# Mutating a minibinder against a PadR family regulator

The target was a transcriptional regulator of the PadR family, and the binder a 65-residue miniprotein. All structures and effects on binding were computed by structure prediction, and none was measured.

Target sequence: MVPGQSQALANLRRGVVEHCILASLRSGERYGFDIARDLEGTLLASAGTLYPLLSRLRKTGLVASSWQESTEGPPRRYYRLTDDGEAALQAFESAWVPFRDAVDAALSDHPTPIDHSTVDHQEEPS

Starting design: MKISEAEFRRLLRSIGDPEYGAAQLKSDLEEYGLTPEEFAERLRRSPLSKRERAYARRYERLARQ

The two are predicted to dock like this:
Amino acid sequence: MVPGQSQALANLRRGVVEHCILASLRSGERYGFDIARDLEGTLLASAGTLYPLLSRLRKTGLVASSWQESTEGPPRRYYRLTDDGEAALQAFESAWVPFRDAVDAALSDHPTPIDHSTVDHQEEPS
Amino acid sequence: MKISEAEFRRLLRSIGDPEYGAAQLKSDLEEYGLTPEEFAERLRRSPLSKRERAYARRYERLARQ
Repeated sequence: MVPGQSQALANLRRGVVEHCILASLRSGERYGFDIARDLEGTLLASAGTLYPLLSRLRKTGLVASSWQESTEGPPRRYYRLTDDGEAALQAFESAWVPFRDAVDAALSDHPTPIDHSTVDHQEEPS
Repeated sequence: MKISEAEFRRLLRSIGDPEYGAAQLKSDLEEYGLTPEEFAERLRRSPLSKRERAYARRYERLARQ
């Protein structure tokens, strides 16, 4: 991890991670612990940051929850994507694809200079 | 009032799940409009089974986080 990477990741997550949560729910309803486990890392700093995001998604109608009772274990709150949540996710995807491509293009146009101790790659075939 | 008896017992059972953590507790209490102090008061005045007393002890650990 390079210096400052944690702050940069926090900035990048802002505004996008909620839609990654929505995407994780496309395959069916999920228990919050399982959502956190699958997203933790690059997308989600910790399980502790998931639940405020789920609460906001529920309050805005993009996610719904229900309690699942079981005779063999404790009750668990499951989350599912609503129709409004699917629509929001599709809108996000439409905006995200051209945005992502533009960022990648900009970064590739101005690459990090090569270290003097490394081999020059300027002669690659076309 | 803010939380029905059935909802209170269900939440207490969920708190007993080892995978249930402090962040989920904060979120669930907020949904019912409860502060941690209000939930603790509900625990104090409610008759609790032996299993439920264990869940209440776990609640206390989670609420301090």

The starting design met the target with two helices and the loop between them. Helix 1 lay against target Trp67, on a strand, and the loop residues Glu69 and Pro75. The connecting loop reached target Phe33, Pro74 and Arg76. Helix 2 rested on target Gly48 and Tyr51, both helical, and formed salt bridges with Arg58, Lys59 and Arg77. This design served as the initial lead, and each mutant was built on and compared with the current lead.

## Mutant 1: A23E + Q24R

In binder helix 2, Ala23 packed on target Gly48, and Gln24 packed against and hydrogen-bonded to target Tyr51. Carrying both mutations, the binder was predicted to attach far less firmly.

Glu23 gained a hydrogen bond to the target's Thr49 backbone, but Arg24 kept only the packing. Binder Ser14 also lost target Pro75, and Asp17 its salt bridge with target Arg76, suggesting that the bulkier pair disturbed neighbouring contacts.

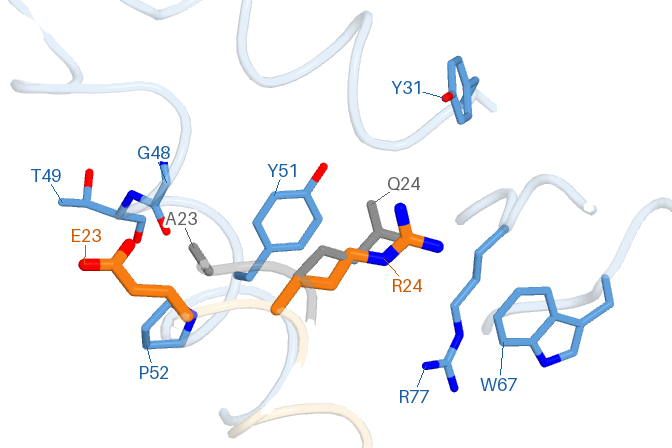
A23E + Q24R, with old side chains gray, new ones orange and target residues, including Gly48, Thr49 and Tyr51, blue. Dashes in these pictures mark polar contacts in a single prediction; the text counts only contacts that most of the models share.

## Mutant 2: R10S + A23Y + E31A

Binder Arg10 lay across target Trp67, Glu69 and Pro75, Ala23 touched target Gly48, and Glu31 paired with target Arg58 and Arg77. Were the binder to take on these mutations, a large loss of binding would be expected.

No reliable pose emerged. Shortening two charged side chains and crowding position 23 could each have contributed.

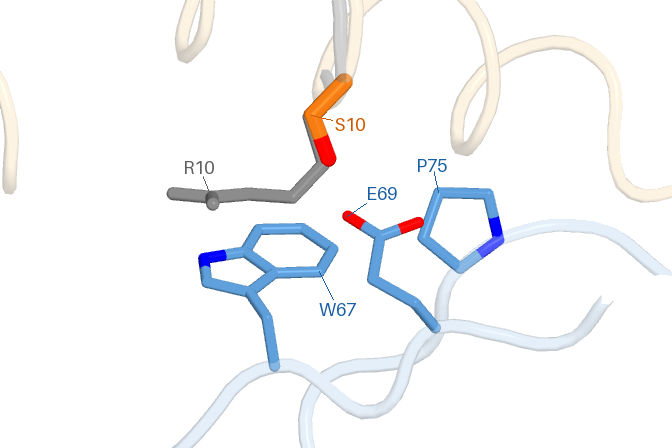
R10S overlaid on the lead's pose, near target Trp67, Glu69 and Pro75.

## Mutant 3: R10M + L11Y

Arg10 and Leu11, neighbours in binder helix 1, both leaned on target Trp67. Honestly, this mutant looked like a big step backward in the prediction.

The binder could not be placed with confidence. Methionine lacks arginine's charge near target Glu69, and tyrosine may have been too bulky.

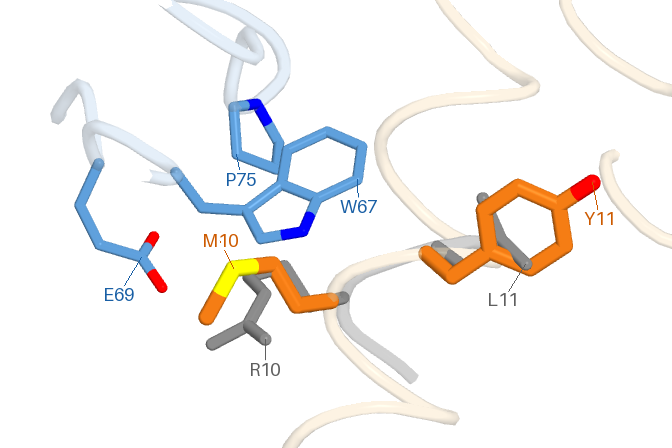
R10M + L11Y beside target Trp67, Glu69 and Pro75.

## Mutant 4: R13W + S14L

Binder Arg13 formed a salt bridge with target Glu69, while Ser14 hydrogen-bonded to the target's Pro75 backbone. Bearing these substitutions, the binder was modelled as binding much less strongly.

Its position was uncertain. Neither hydrophobic replacement could reproduce the original polar interaction, a plausible cause.

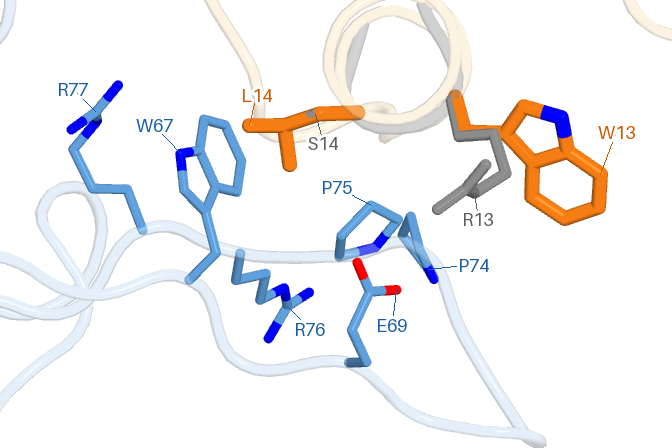
R13W + S14L overlaid on the lead's pose, near target Trp67, Glu69 and Pro75.

## Mutant 5: E19M + E31Y + Y32E

Binder Glu19 touched target Phe33 and paired with Arg76, Glu31 bridged target Arg58 and Arg77, and Tyr32 grazed target Trp67 and Arg77. Compared with the current lead, the combination was predicted to reduce affinity.

Met19 and Tyr31 retained packing but no salt bridges. Glu32 picked up target Arg77, apparently too little compensation.

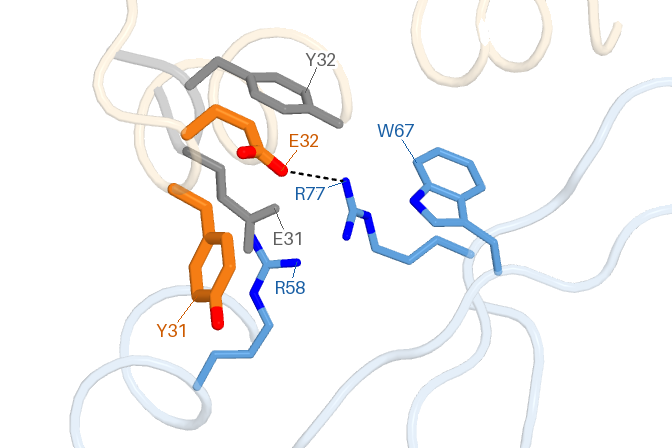
E31Y + Y32E beside target Arg58, Trp67 and Arg77.

## Mutant 6: R13K + E30R + E31T

Binder Arg13 paired with target Glu69, Glu30 with target Lys59, and Glu31 with target Arg58 and Arg77. As far as predicted binding went, these mutations were highly detrimental.

No dependable pose was found. Helix 2 had lost two acids and gained an arginine opposite a basic surface, which probably caused repulsion.

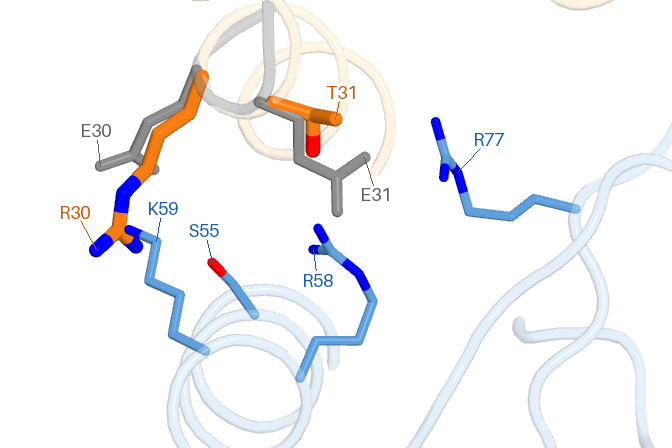
E30R + E31T overlaid on the lead's pose, near target Arg58, Lys59 and Arg77.

## Mutant 7: R13K + S14D + D17E

Binder Arg13 and Ser14 both contacted target Pro75, while loop residue Asp17 sat on target Pro74 and paired with Arg76. With all three changed, the binder was expected to hold far less firmly.

The complex remained unresolved. Although R13K and D17E conserved charge, reach may matter here, and Asp14 may have clashed electrostatically with the target's Pro75 carbonyl.

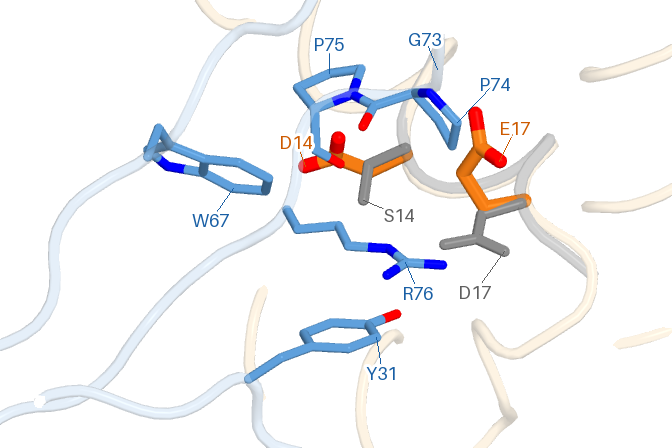
S14D + D17E overlaid on the lead's pose, near target Pro74, Pro75 and Arg76.

## Mutant 8: E19N + Y20L

In the binder loop, Glu19 contacted target Phe33 and Arg76, and Tyr20 only brushed target Tyr31. Adopting this pair gave a predicted improvement in binding, and the mutant became the current lead.

Asn19 stayed on target Phe33 and hydrogen-bonded to Tyr31, while Leu20 made no lasting contact. The Glu19 salt bridge and Ser14's backbone hydrogen bond were gone. A compact amide may have fitted better, though neither mutation was tested alone.

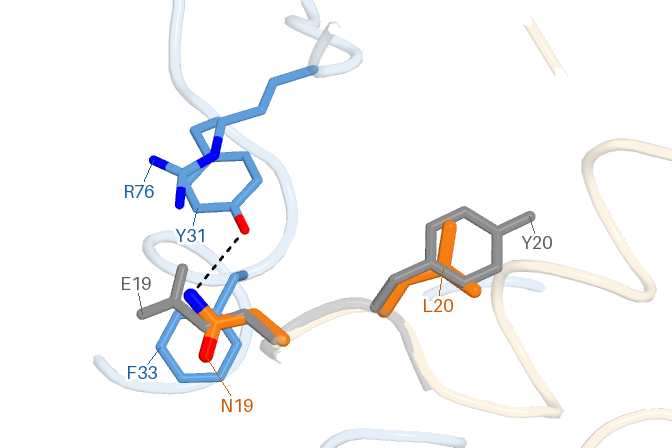
E19N + Y20L beside target Tyr31, Phe33 and Arg76.

## Mutant 9: N19R + Y32F

Binder Asn19 contacted target Tyr31 and Phe33, and in the current lead Tyr32 hydrogen-bonded to target Trp67. Frankly, the modelled mutant looked like a step backward.

Arg19 still touched target Phe33 but brought positive charge close to Arg37 and Arg76. Phe32, lacking a hydroxyl, merely skimmed target Trp67. Repulsion and lost hydrogen bonds both seemed plausible causes.

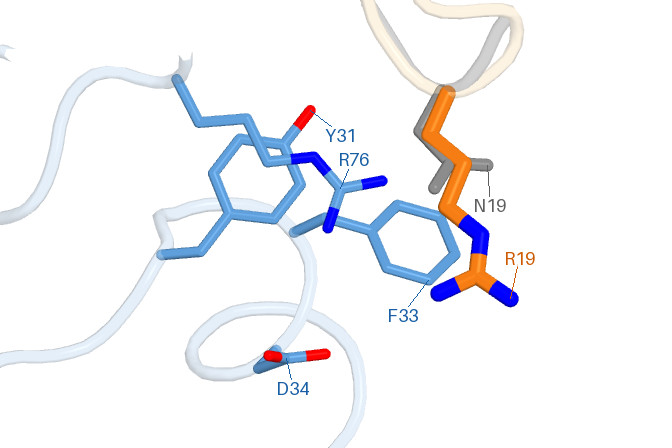
N19R beside target Tyr31, Phe33 and Arg76.

## Mutant 10: R10L + E31K

Binder Arg10 rested on target Trp67 and Pro75, and Glu31 paired with target Arg58 and Arg77. With these substitutions, computed binding was much weaker.

The model gave no trustworthy placement. A lysine facing two arginines was the obvious suspect, although Leu10 could have shared the blame.

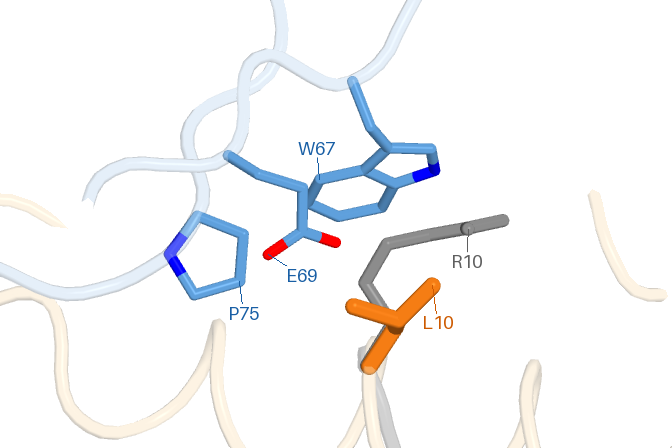
R10L overlaid on the lead's pose, near target Trp67, Glu69 and Pro75.

## Mutant 11: D28S + E31V + Y32F

Binder Asp28 paired with target Arg77, Glu31 with target Arg58 and Arg77, and Tyr32 hydrogen-bonded to target Trp67. Relative to the current lead, this set was predicted to lower affinity.

The binder took a different pose, with Val31 and Phe32 on target Tyr51 and Ser28 grazing Tyr51 and Pro52. The lost polar contacts had probably helped to orient helix 2.

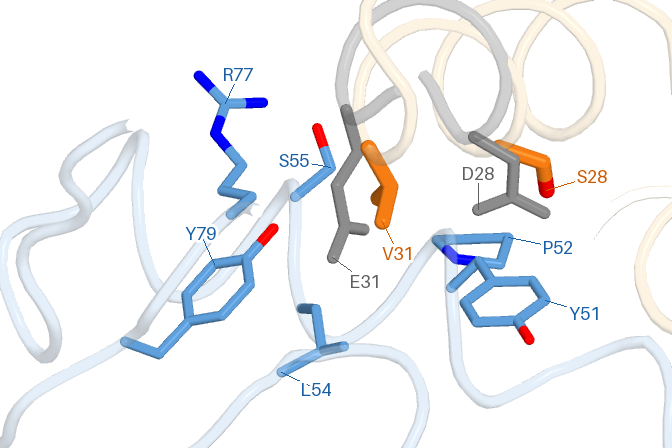
D28S + E31V near target Tyr51, Pro52 and Arg77, with the old binder overlaid on the new pose.

## Mutant 12: R10Y + Q24R + Y32W

Binder Arg10 and Tyr32 both contacted target Trp67, and Gln24 hydrogen-bonded to target Tyr51. For predicted binding, the combination was severely detrimental.

No convincing pose resulted. Two bulky rings near target Trp67 may have been hard to accommodate, and Arg24 had already accompanied one large drop.

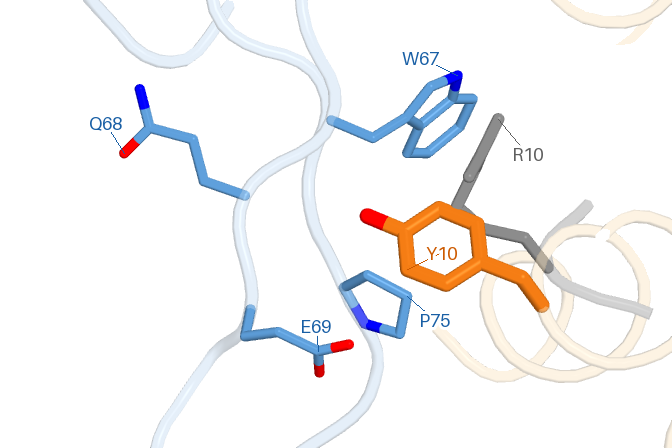
R10Y beside target Trp67, Glu69 and Pro75.

## Mutant 13: R13K + Y32W

Binder Arg13 bridged to target Glu69 and touched Pro75, while Tyr32 hydrogen-bonded to target Trp67. Carrying this pair, the binder was predicted to attach less firmly.

Lys13 kept the packing without the salt bridge, and Trp32 found no stable partner. Binder Leu11 left target Trp67, while Ser27 gained target Tyr51. Positive charge alone apparently could not replace arginine's longer, forked side chain.

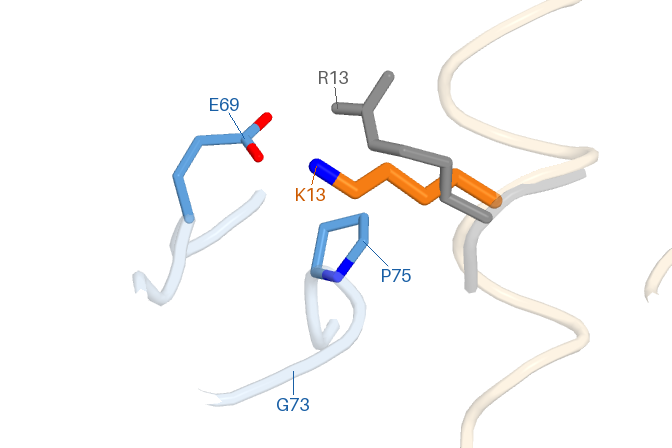
R13K beside target Glu69, Gly73 and Pro75.

## Mutant 14: D17A + Q24H + E31D

Binder Asp17 contacted target Tyr31, Pro74 and Arg76, Gln24 engaged target Tyr51, and Glu31 bridged target Arg58 and Arg77. Were these mutations adopted, the expected result would be a major loss of binding.

The pose was unreliable. Ala17 could form no salt bridge, and the shorter Asp31 may have fallen short of its partners.

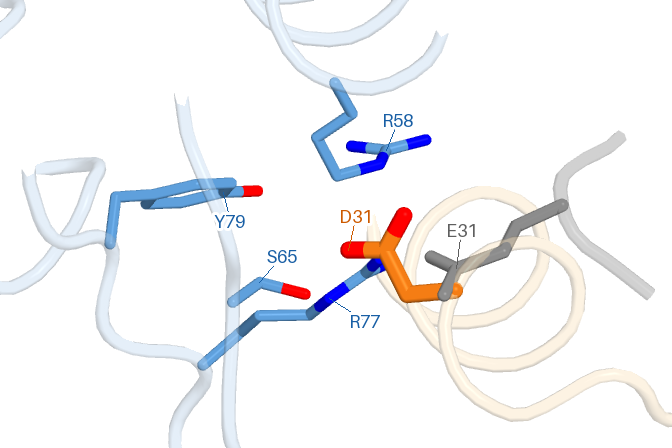
E31D overlaid on the lead's pose, near target Arg58 and Arg77.

## Mutant 15: S14A + Q24R + Y32R

Binder Ser14 packed on target Trp67, Tyr32 hydrogen-bonded to that residue, and Gln24 to target Tyr51. In the model, this mutant honestly looked like a long step backward.

Ala14 kept its packing, Arg24 lost the hydrogen bond, and Arg32 approached target Arg77. Binder Ser27 gained target Tyr51, but Arg10 lost target Pro75 and Asp17 its salt bridge. Added positive charge on helix 2 was a likely cause.

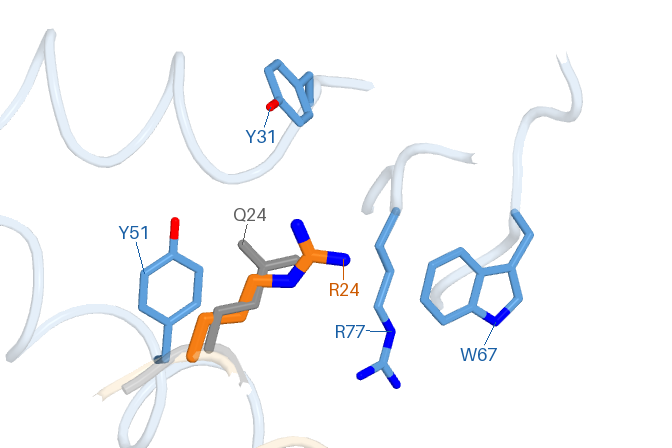
Q24R beside target Tyr31, Tyr51, Trp67 and Arg77.

## Mutant 16: L20F + Q24E + D28E

Binder Leu20 had no regular partner, Gln24 engaged target Tyr51, and Asp28 paired with target Arg77. Bearing these substitutions, the binder was predicted to bind more strongly, and it became the current lead.

Glu24 packed on target Tyr31 and Tyr51 and hydrogen-bonded to Tyr31, which Phe20 just grazed. Glu28 kept the salt bridge and also reached target Trp67. Binder Ser14 regained its backbone hydrogen bond, Ser27 met target Tyr51, and Ala23 moved from target Gly48 to Ala47. Binder Leu11 lost target Trp67, and Asp17 its bond to target Tyr31. Extra reach and negative charge probably suited this arginine-rich face, though the mutations' shares could not be separated.

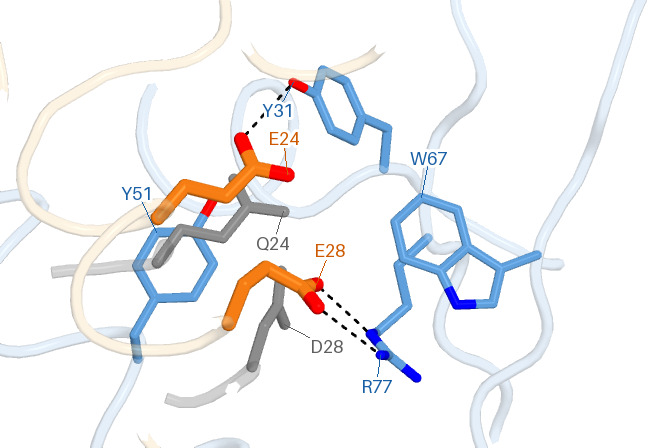
Q24E + D28E beside target Tyr31, Tyr51, Trp67 and Arg77.

## Mutant 17: A23G + E24K + E28Y

Binder Ala23 touched target Ala47 and Tyr51, Glu24 contacted target Tyr31 and Tyr51, and Glu28 reached target Trp67 and Arg77. Against the current lead, these mutations were predicted to reduce affinity sharply.

No clear pose survived. Two acids had gone, a lysine had arrived, and glycine may have loosened the helix.

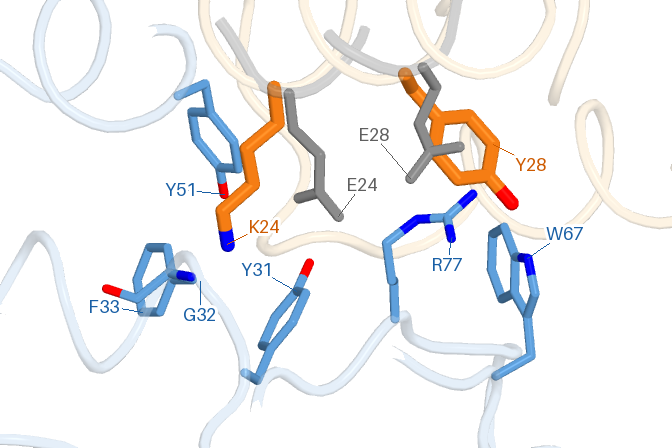
E24K + E28Y overlaid on the lead's pose, near target Tyr31, Tyr51 and Arg77.

## Mutant 18: F20Y + A23N + E31N

Binder Phe20 brushed target Tyr31, Ala23 sat against target Ala47 and Tyr51, and Glu31 paired with target Arg58. As far as modelled binding went, the set was very detrimental.

Placement was again uncertain. Asn31 could not form the salt bridge, and Asn23 may have crowded a close contact.

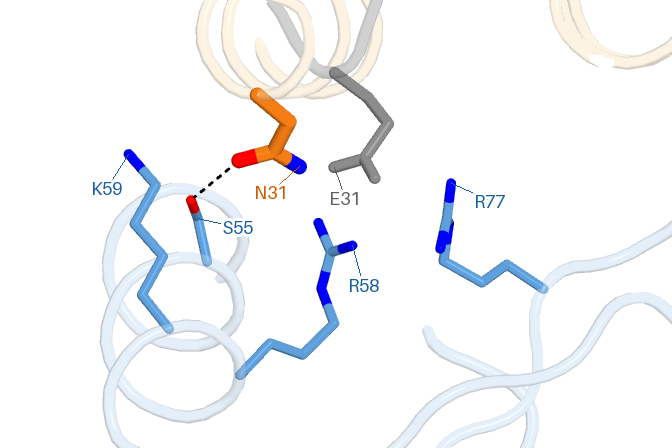
E31N beside target Arg58, Lys59 and Arg77.

## Mutant 19: S14A + N19L + S27P

Binder Ser14 hydrogen-bonded to the target's Pro75 backbone, Asn19 touched target Phe33, and Ser27 lay on target Tyr51. With these mutations, the binder was expected to attach much less firmly.

The model settled on no credible pose. Proline probably distorted helix 2, and Ala14 lacked the hydrogen-bonding hydroxyl.

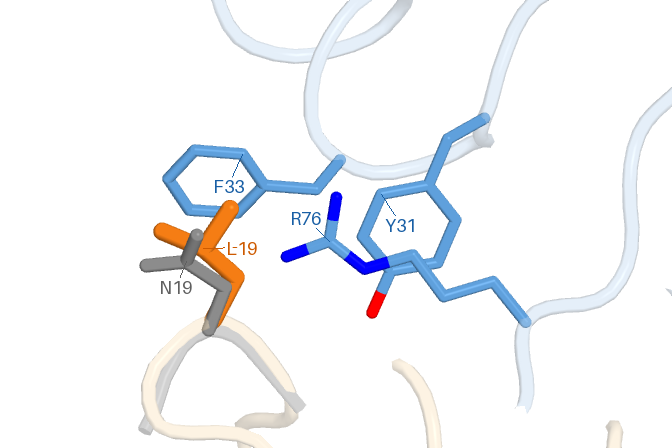
N19L overlaid on the lead's pose, near target Tyr31, Phe33 and Arg76.

## The final design

Mutant 16 was the best overall, carrying E19N + Y20F + Q24E + D28E relative to the start. Its predicted binding was far better than the starting design's, with a confidently modelled interface.

Final sequence: MKISEAEFRRLLRSIGDPNFGAAELKSELEEYGLTPEEFAERLRRSPLSKRERAYARRYERLARQ

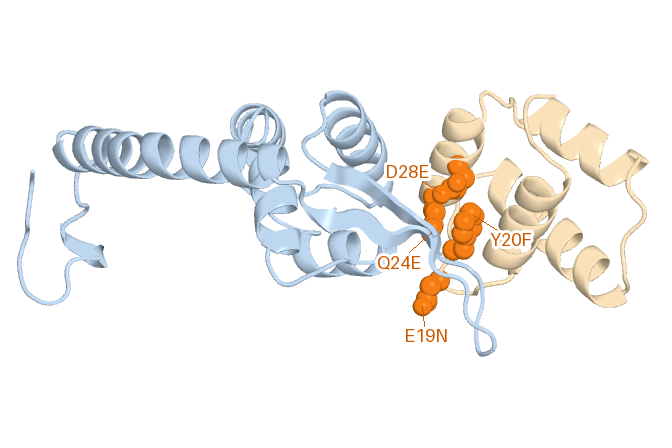
The final complex, with the target pale blue, the binder pale orange and side chains that differ from the start as orange spheres.

## What this target wants from a binder

Mutations always came in groups, so these preferences are inferences. On binder helix 1, the predictions favored arginines at 10 and 13, against target Glu69 and Pro75, and a small hydroxyl-bearing serine at 14 for the target's Pro75 backbone. In the loop, they favored Asp17 opposite target Pro74 and Arg76, and a compact, neutral Asn19 on target Phe33.

On helix 2, they favored small Ala23 and Ser27 against target Tyr51, with three glutamates: Glu24 at target Tyr31 and Tyr51, Glu28 at Trp67 and Arg77, and Glu31 at Arg58. Tyr32 was best retained, while position 20 made little direct contact.

The predictions argued against positive charge at binder positions 19, 24 and 30 to 32, bulk at 14 or 23, glycine or proline within helix 2, and any of the tested replacements for Arg10, Arg13 or Glu31, even those that kept the charge.